The target is the sulfur carrier subunit of a bacterial molybdopterin synthase, an enzyme of molybdenum cofactor biosynthesis.

Target sequence: MTVKVNISYFAWLRERAGVETEQFETSAQTPAQLWTELDARHDFNTERRHLKVAVNDAFSSWDASLADGDRIVFIPPVSGG

The binder is an antibody Fv, with VH and VL each numbered sequentially.

Starting design: VH: QVQLVQSGAEVKKPGSSVKVSCKASGGSIRDQLISWVRQAPGQGLEWMGWILPVIRLRNYAQKFQGRVIITADESSNTAYMELNSLKSEDTAVYYCAKALTEYDDYTGNIYFGALDIWGQGTMVTVSS VL: DIVLTQTPLSLPVSLGDQASISCRSSQSLTDGPWGPEFHWYLQKPGQSPKLLIYKVSNRFSGVPDRFSGSGSGTDFTLKISRVEAEDLGVYFCSQDNELLPTTFGAGTKLELK

Folding the sequences together gives this model.
Amino acid sequence: MTVKVNISYFAWLRERAGVETEQFETSAQTPAQLWTELDARHDFNTERRHLKVAVNDAFSSWDASLADGDRIVFIPPVSGG
Amino acid sequence: QVQLVQSGAEVKKPGSSVKVSCKASGGSIRDQLISWVRQAPGQGLEWMGWILPVIRLRNYAQKFQGRVIITADESSNTAYMELNSLKSEDTAVYYCAKALTEYDDYTGNIYFGALDIWGQGTMVTVSS
Amino acid sequence: DIVLTQTPLSLPVSLGDQASISCRSSQSLTDGPWGPEFHWYLQKPGQSPKLLIYKVSNRFSGVPDRFSGSGSGTDFTLKISRVEAEDLGVYFCSQDNELLPTTFGAGTKLELK
């Protein structure tokens, strides 16, 4: 069973994906599973322990349930220094 | 350089709501992390929450979760903080402030959690 | 939540003195991929706070080199090597963790004896 989610890429993830946003159909049930799929697709070469994830405008756990129409943002380290 | 100008002082009754505006100039708020911080008379600083408009991400202090709504309107270049169910202890000066941000060719915007530009503050008085 | 405890709450000085303000965190602010963010602000009477030091030891633009920050783990310090009249006011420490909740210390009032 698949859901359609809306993905926004932030900071250097956006540059590597080559797009700011994309609608993505996936059988992933969690953000963790979704990240694995997107990392393979875009060759981000980044493990999720180095990221945070937001679902529908707020920070989320990596094991939350994805629903059709969810807006997902992956947030890399963005603090300097 | 970005500047932040806030709406004027307000006097409110307990149980009502207040919505404070924070208009940016000298740059777009879209890529700014805008925090709201309050200071009760004679007291210290208390962080309420922030918004990062470019990714529509909000984060609220647990104390204010359910009472505060932070929004941004990119067309007017203005951020807002709405605090509901006001009590007398909500009497304070409310500040908006932006995170220190630097641009890097590889990473894009780099946000330091430090607040480098502050609005002038908005006094909100809650009394019966 | 992380609690920041500043000492002293009031620091009387003479102009030209060295001054030291401490801030202790209730939890260690040790490094991870997102690193701890620890900052210092000065608020003069009737003004908004102004950033002095960010990420422990980095002086913000325009801040004189008589200001220095240091520390790690639970203990952080702001030092002023030679106090000037423009340095008087209330100093706040703050921390945040990876764009997560910010907390502030209660403040230290630097005032003339």

The site includes the target's loop around Phe10, the stretch from Asp57 to Phe59, a strand carrying Arg71, and the tail from Pro76 to Gly81. All structures and binding effects here come from calculation, not experiment. Each variant is built on the best design so far and compared with it.

What does valine in place of VH Ile110, in CDR-H3, do? Prediction: the variant is about level by the score. Both residues rest against the target's Ser79, so the extra carbon seems to matter little. Isoleucine stays.

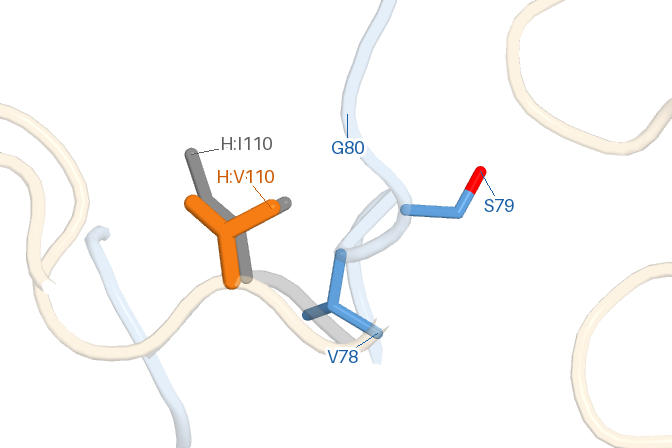
Valine in place of VH Ile110 near target Val78, Ser79 and Gly80, with the old side chain gray, the new orange and the target blue. These views use one predicted model apiece and draw its polar contacts as dashes; the text counts only contacts that most of the models share.

What about glutamine in place of VH Leu57, with phenylalanine in place of VL Leu99? Prediction: binding is much weaker. Leu57, in CDR-H2, lies against the target's Ala58 and Phe59, while Leu99 only grazes Phe59 and Val78. The variant cannot be placed reliably, so its contacts are unknown, but glutamine may suit that nonpolar patch poorly.

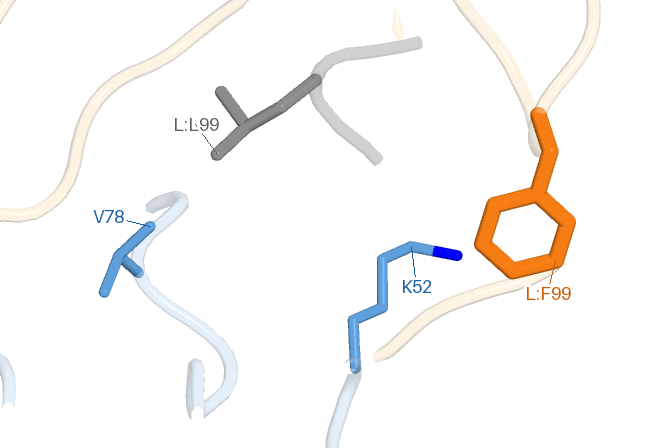
Phenylalanine in place of VL Leu99, overlaid on the earlier pose beside target Lys52 and Val78.

How do tyrosines in place of VH Arg56 and Arg58 fare? Prediction: the variant is far inferior by the score. Both CDR-H2 arginines form salt bridges with the target's Asp57, which neutral tyrosine cannot do. Losing them may be why no dependable binding geometry emerges.

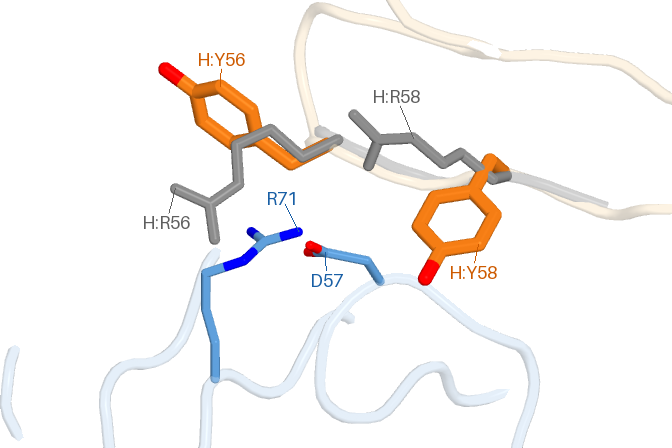
Tyrosines in place of VH Arg56 and Arg58, overlaid on the earlier pose beside target Asp57 and Arg71.

What follows from aspartate in place of VH Val54 and leucine in place of VH Ile110? Prediction: the variant binds more tightly. Asp54 keeps valine's contact with the target's Phe10 and adds a salt bridge to its Arg14. Leu110 meets Val78 and Gly80, whereas isoleucine met Ser79. The charge pair is a plausible cause, though either change could contribute. Both are carried forward.

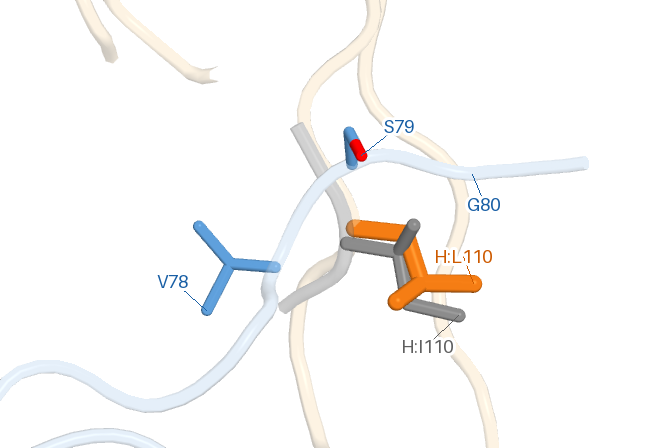
Leucine in place of VH Ile110, with target Val78, Ser79 and Gly80.

What happens with alanine in place of VL Phe60 and aspartate in place of VL Glu98? Prediction: binding is essentially unchanged. Position 60 has no lasting target contact either way. Glu98 brushes the target's Lys52, whereas Asp98 touches Ser79 and hydrogen-bonds to its backbone. The new bond brings no evident net gain, and neither change is kept.

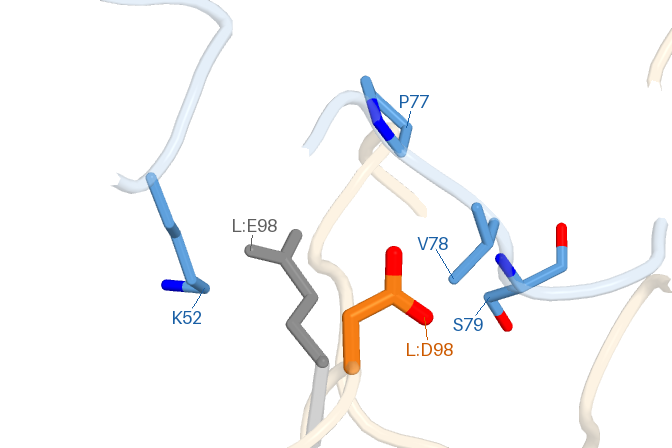
Aspartate in place of VL Glu98, with target Lys52, Pro77, Val78 and Ser79.

What do serines in place of VH Arg56 and Leu57 do? Prediction: the variant binds far more weakly. Small, neutral serines can reproduce neither arginine's salt bridge to the target's Asp57 nor leucine's coverage of Ala58 and Phe59. Either loss could explain why the model finds no trustworthy pose.

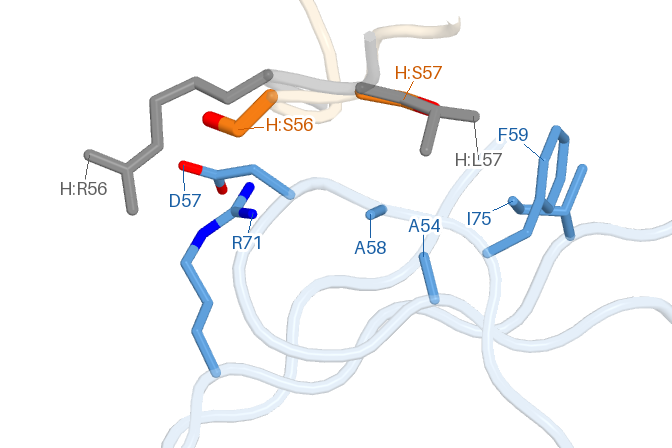
Serines in place of VH Arg56 and Leu57, overlaid on the earlier pose near target Asp57, Ala58, Phe59 and Arg71.

And tyrosine in place of VH Asn109, with arginine in place of VH Tyr111? Prediction: the variant is inferior by the score. Asn109 only grazed the target's Val78, while Tyr109 reaches Trp12 and Ser79. Arg111 touches Val78 and Ser79 but lacks tyrosine's backbone hydrogen bond to Val78. VH Phe112 shifts from Gly80 to Phe10, and VL Lys55 loses its bond to Gly80. The new packing apparently fails to repay a disturbed hold on the tail.

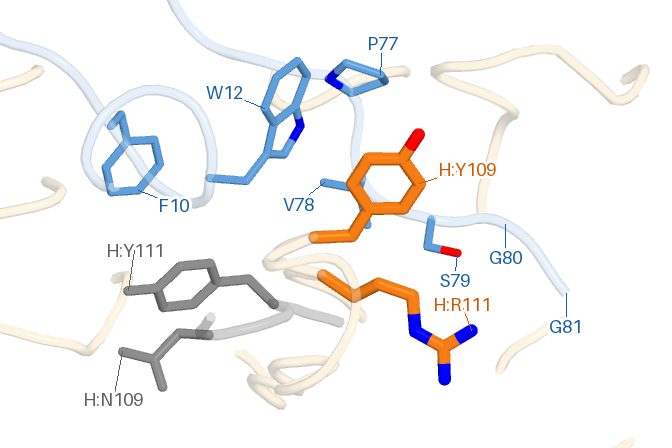
Tyrosine in place of VH Asn109 and arginine in place of VH Tyr111, with target Phe10, Trp12 and Pro77 through Gly81.

What comes of tyrosine in place of VL Phe38 and glutamate in place of VL Pro101? Prediction: binding is tighter. Neither position contacts the target steadily, before or after, but CDR-H3 rearranges. VH Asn109 gains a hydrogen bond to the target's Trp12, and VH Tyr111 gives up its backbone bond to Val78 while settling against Ser79 and Gly80. VH Leu110 leaves Val78, and VH Phe112 leaves Gly80. The benefit is probably indirect, and both changes are kept.

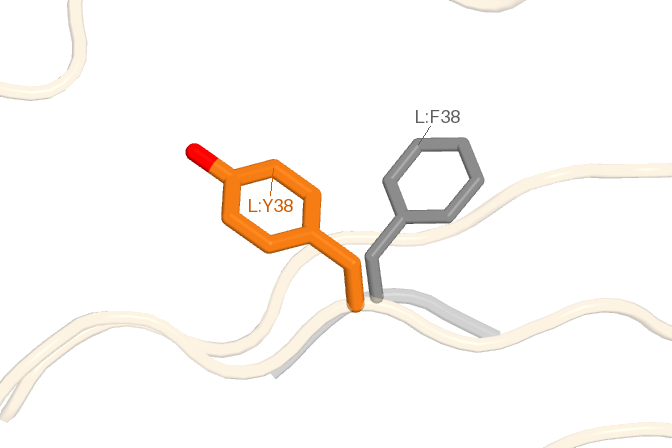
Tyrosine in place of VL Phe38, with no target residue near enough to draw.

How does the design respond to tyrosine in place of VH Arg56 and leucine in place of VH Phe112? Prediction: it is much inferior by the score. Tyr56 retains a backbone hydrogen bond to the target's Arg71 but loses the salt bridge to Asp57. Phe112 lay against Phe10 and Val78 and bonded to the Val78 backbone, whereas leucine merely skims Ser79 and Gly80. VH Asn109 also releases Trp12. Both changes remove contacts, so their shares are unclear.

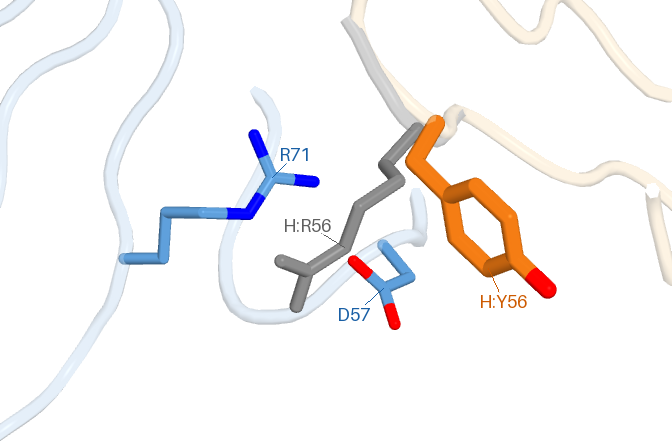
Tyrosine in place of VH Arg56, with target Asp57 and Arg71.

What does phenylalanine in place of VH Asn109 do alone? Prediction: the variant binds more weakly. The ring cannot make asparagine's hydrogen bond to the target's Trp12 and scarcely reaches Val78. Neighboring CDR-H3 residues shift too, with Tyr111 leaving Ser79 and Gly80, and Phe112 leaving Phe10. The small polar side chain may help position the loop.

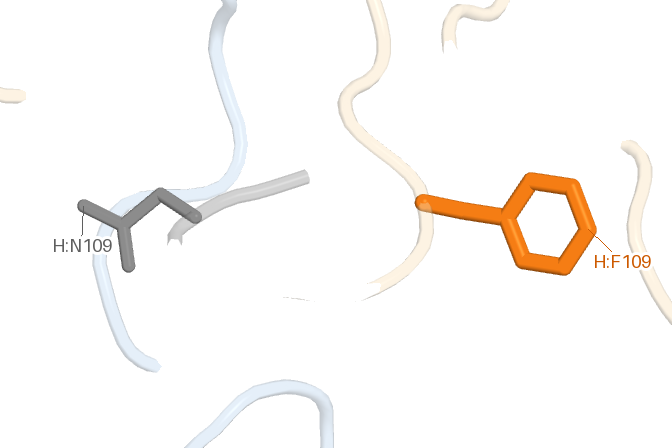
Phenylalanine in place of VH Asn109, with the old binder overlaid on the new pose and no target residue near enough to draw.

What about asparagine in place of VH Leu52, in CDR-H2? Prediction: binding is far weaker. Leucine presses against the target's Phe10, which asparagine hardly reaches. VH Tyr111 picks up contact with that ring but leaves Ser79, and the VH Asn109 bond to Trp12 disappears. The side chains are similar in size, so this single change suggests a need for nonpolar surface here.

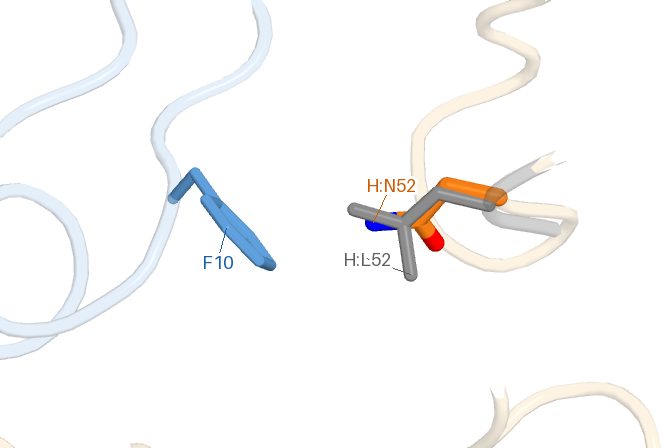
Asparagine in place of VH Leu52, with target Phe10.

How do leucine in place of VH Asp54 and tyrosine in place of VH Phe112 fare? Prediction: the variant is inferior by the score. Leu54 still touches the target's Phe10 but cannot pair with Arg14. Tyr112 lies against Gly80, leaving Phe10 and Val78, perhaps because its hydroxyl fits poorly between them. VH Leu52 also loses Phe10, and VH Arg30 loses its salt bridge to Glu20.

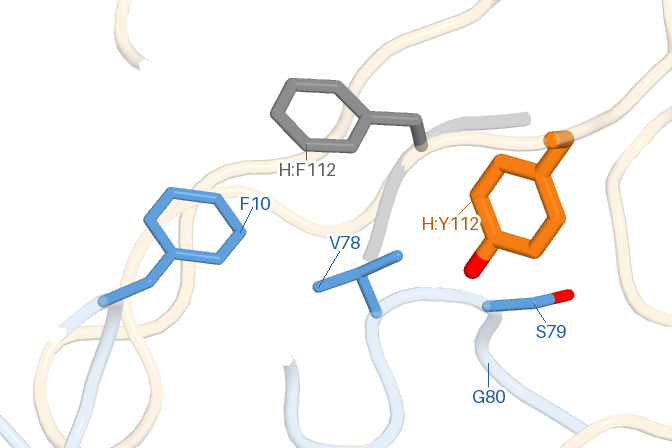
Tyrosine in place of VH Phe112, with target Phe10, Val78, Ser79 and Gly80.

What results from aspartate in place of VH Leu57 and threonine in place of VH Asn109? Prediction: the variant binds much more weakly. The old residues covered the target's Ala58 and Phe59 and bonded to Trp12, respectively. The new pose is too uncertain to read, but a carboxylate on a nonpolar patch beside the target's Asp57 is likely to be costly.

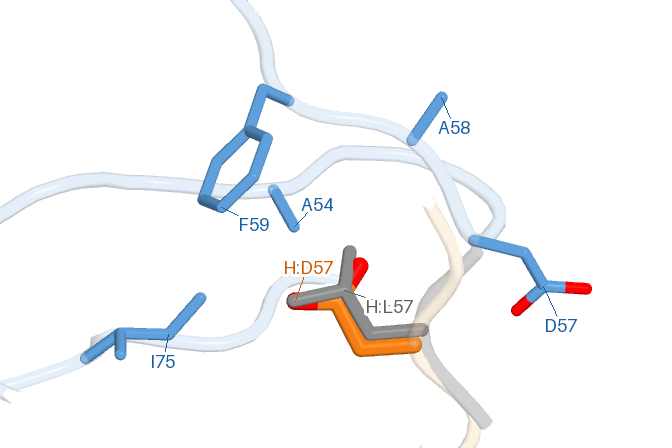
Aspartate in place of VH Leu57, overlaid on the earlier pose near target Asp57, Ala58 and Phe59.

And isoleucine in place of VH Asp54, with asparagine in place of VH Leu57? Prediction: the variant is far inferior by the score. Again no pose is convincing. Isoleucine removes the charge that paired with the target's Arg14, and asparagine offers a polar amide to Ala58 and Phe59. Either mismatch could be responsible.

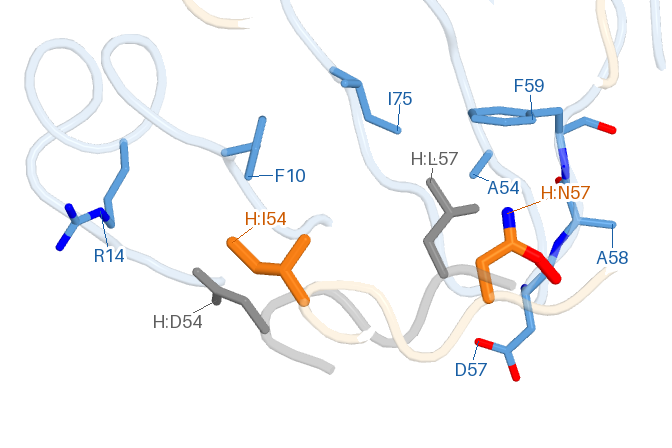
Isoleucine in place of VH Asp54 and asparagine in place of VH Leu57, with target Phe10, Arg14, Ala58 and Phe59.

What does alanine in place of VL Gly35, in CDR-L1, do? Prediction: the variant is superior by the score. Both residues only brush the target's Ser79 and Gly80, so contacts do not explain the gain. Alanine restricts the backbone more than glycine and might steady the loop. The change is carried forward.

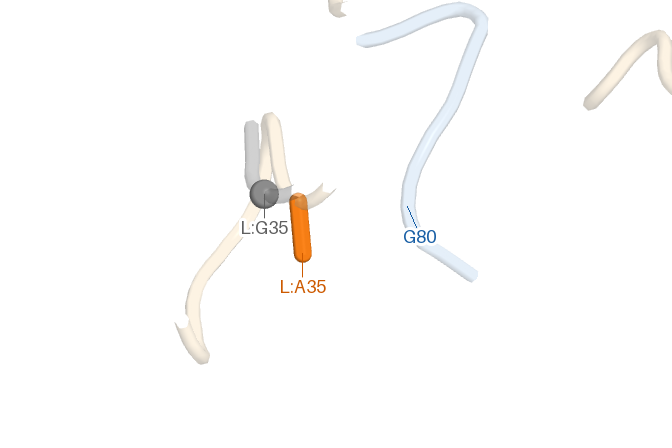
Alanine in place of VL Gly35, with target Gly80.

What happens with threonine in place of VH Asp54 and histidine in place of VH Arg56? Prediction: binding is much weaker. Thr54 touches the target's Phe10 and hydrogen-bonds to Arg14, but without a charge. His56 barely reaches Asp57, and VH Ile55 loses its backbone bond to Arg71. VH Asn109 trades its Trp12 bond for packing and a bond to the Pro77 backbone. These contacts apparently cannot replace two salt bridges.

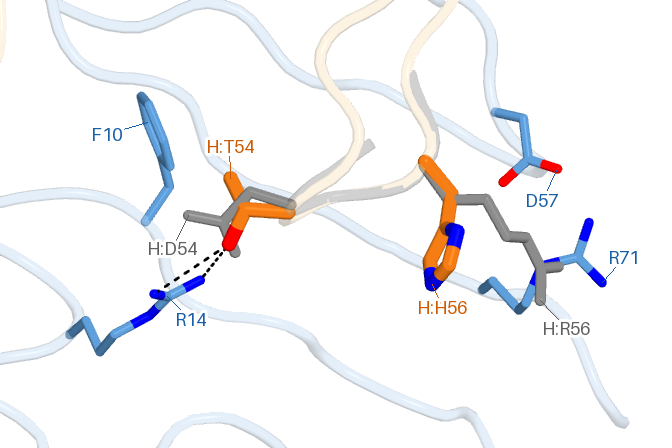
Threonine in place of VH Asp54 and histidine in place of VH Arg56, with target Phe10, Arg14, Asp57 and Arg71.

How do glutamine in place of VH Arg58 and proline in place of VL Leu100 fare? Prediction: the variant is far inferior by the score. Gln58 preserves the backbone hydrogen bond with the target's Asp57 but loses the salt bridge. Pro100, in CDR-L3, keeps leucine's contact with Ser79 but not Val78. VH Arg56 gains a backbone bond to Arg71, which seems too little to compensate.

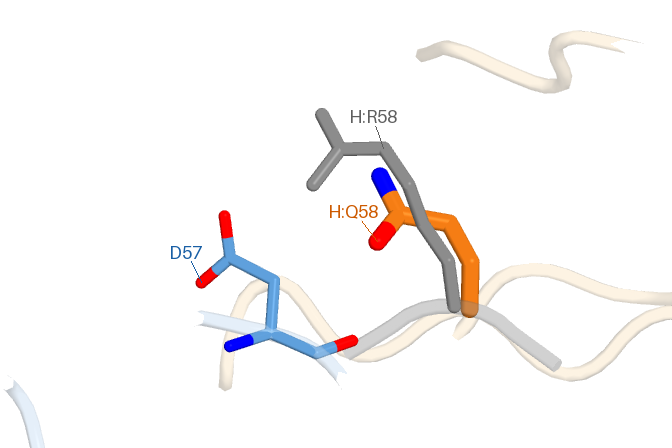
Glutamine in place of VH Arg58, with target Asp57.

The best design overall carries Asp54 and Leu110 in VH, and Ala35, Tyr38 and Glu101 in VL. It is predicted to bind much more tightly than the starting design, with a confidently modelled interface.

Final design: VH: QVQLVQSGAEVKKPGSSVKVSCKASGGSIRDQLISWVRQAPGQGLEWMGWILPDIRLRNYAQKFQGRVIITADESSNTAYMELNSLKSEDTAVYYCAKALTEYDDYTGNLYFGALDIWGQGTMVTVSS VL: DIVLTQTPLSLPVSLGDQASISCRSSQSLTDGPWAPEYHWYLQKPGQSPKLLIYKVSNRFSGVPDRFSGSGSGTDFTLKISRVEAEDLGVYFCSQDNELLETTFGAGTKLELK

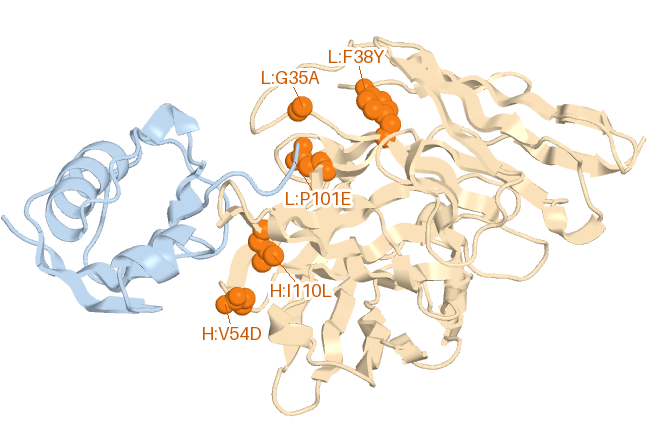
The whole final complex, with the target pale blue, the binder pale orange and the changed side chains as orange spheres.

The predictions favor a CDR-H2 that combines nonpolar packing with matched charges. VH Leu52 and Ile55 cover the target's Phe10, and VH Trp50 and Leu57 cover Phe59. An acid at VH 54 suits Arg14, and arginines at VH 56 and 58 suit Asp57. Of these, only Leu52 was changed alone, so the other preferences are less certain.

In CDR-H3, the predictions favor asparagine at 109 for the target's Trp12, tyrosine at 111 along the tail, and phenylalanine at 112 against Phe10 and Val78. VL Trp34 and Leu100 also hold the tail, supported, perhaps indirectly, by VL Ala35 and the Tyr38 and Glu101 pair. The changes to avoid, by these predictions, are polar residues at VH 52 or 57, bulky rings at VH 109, and loss of charge at VH 54, 56 or 58.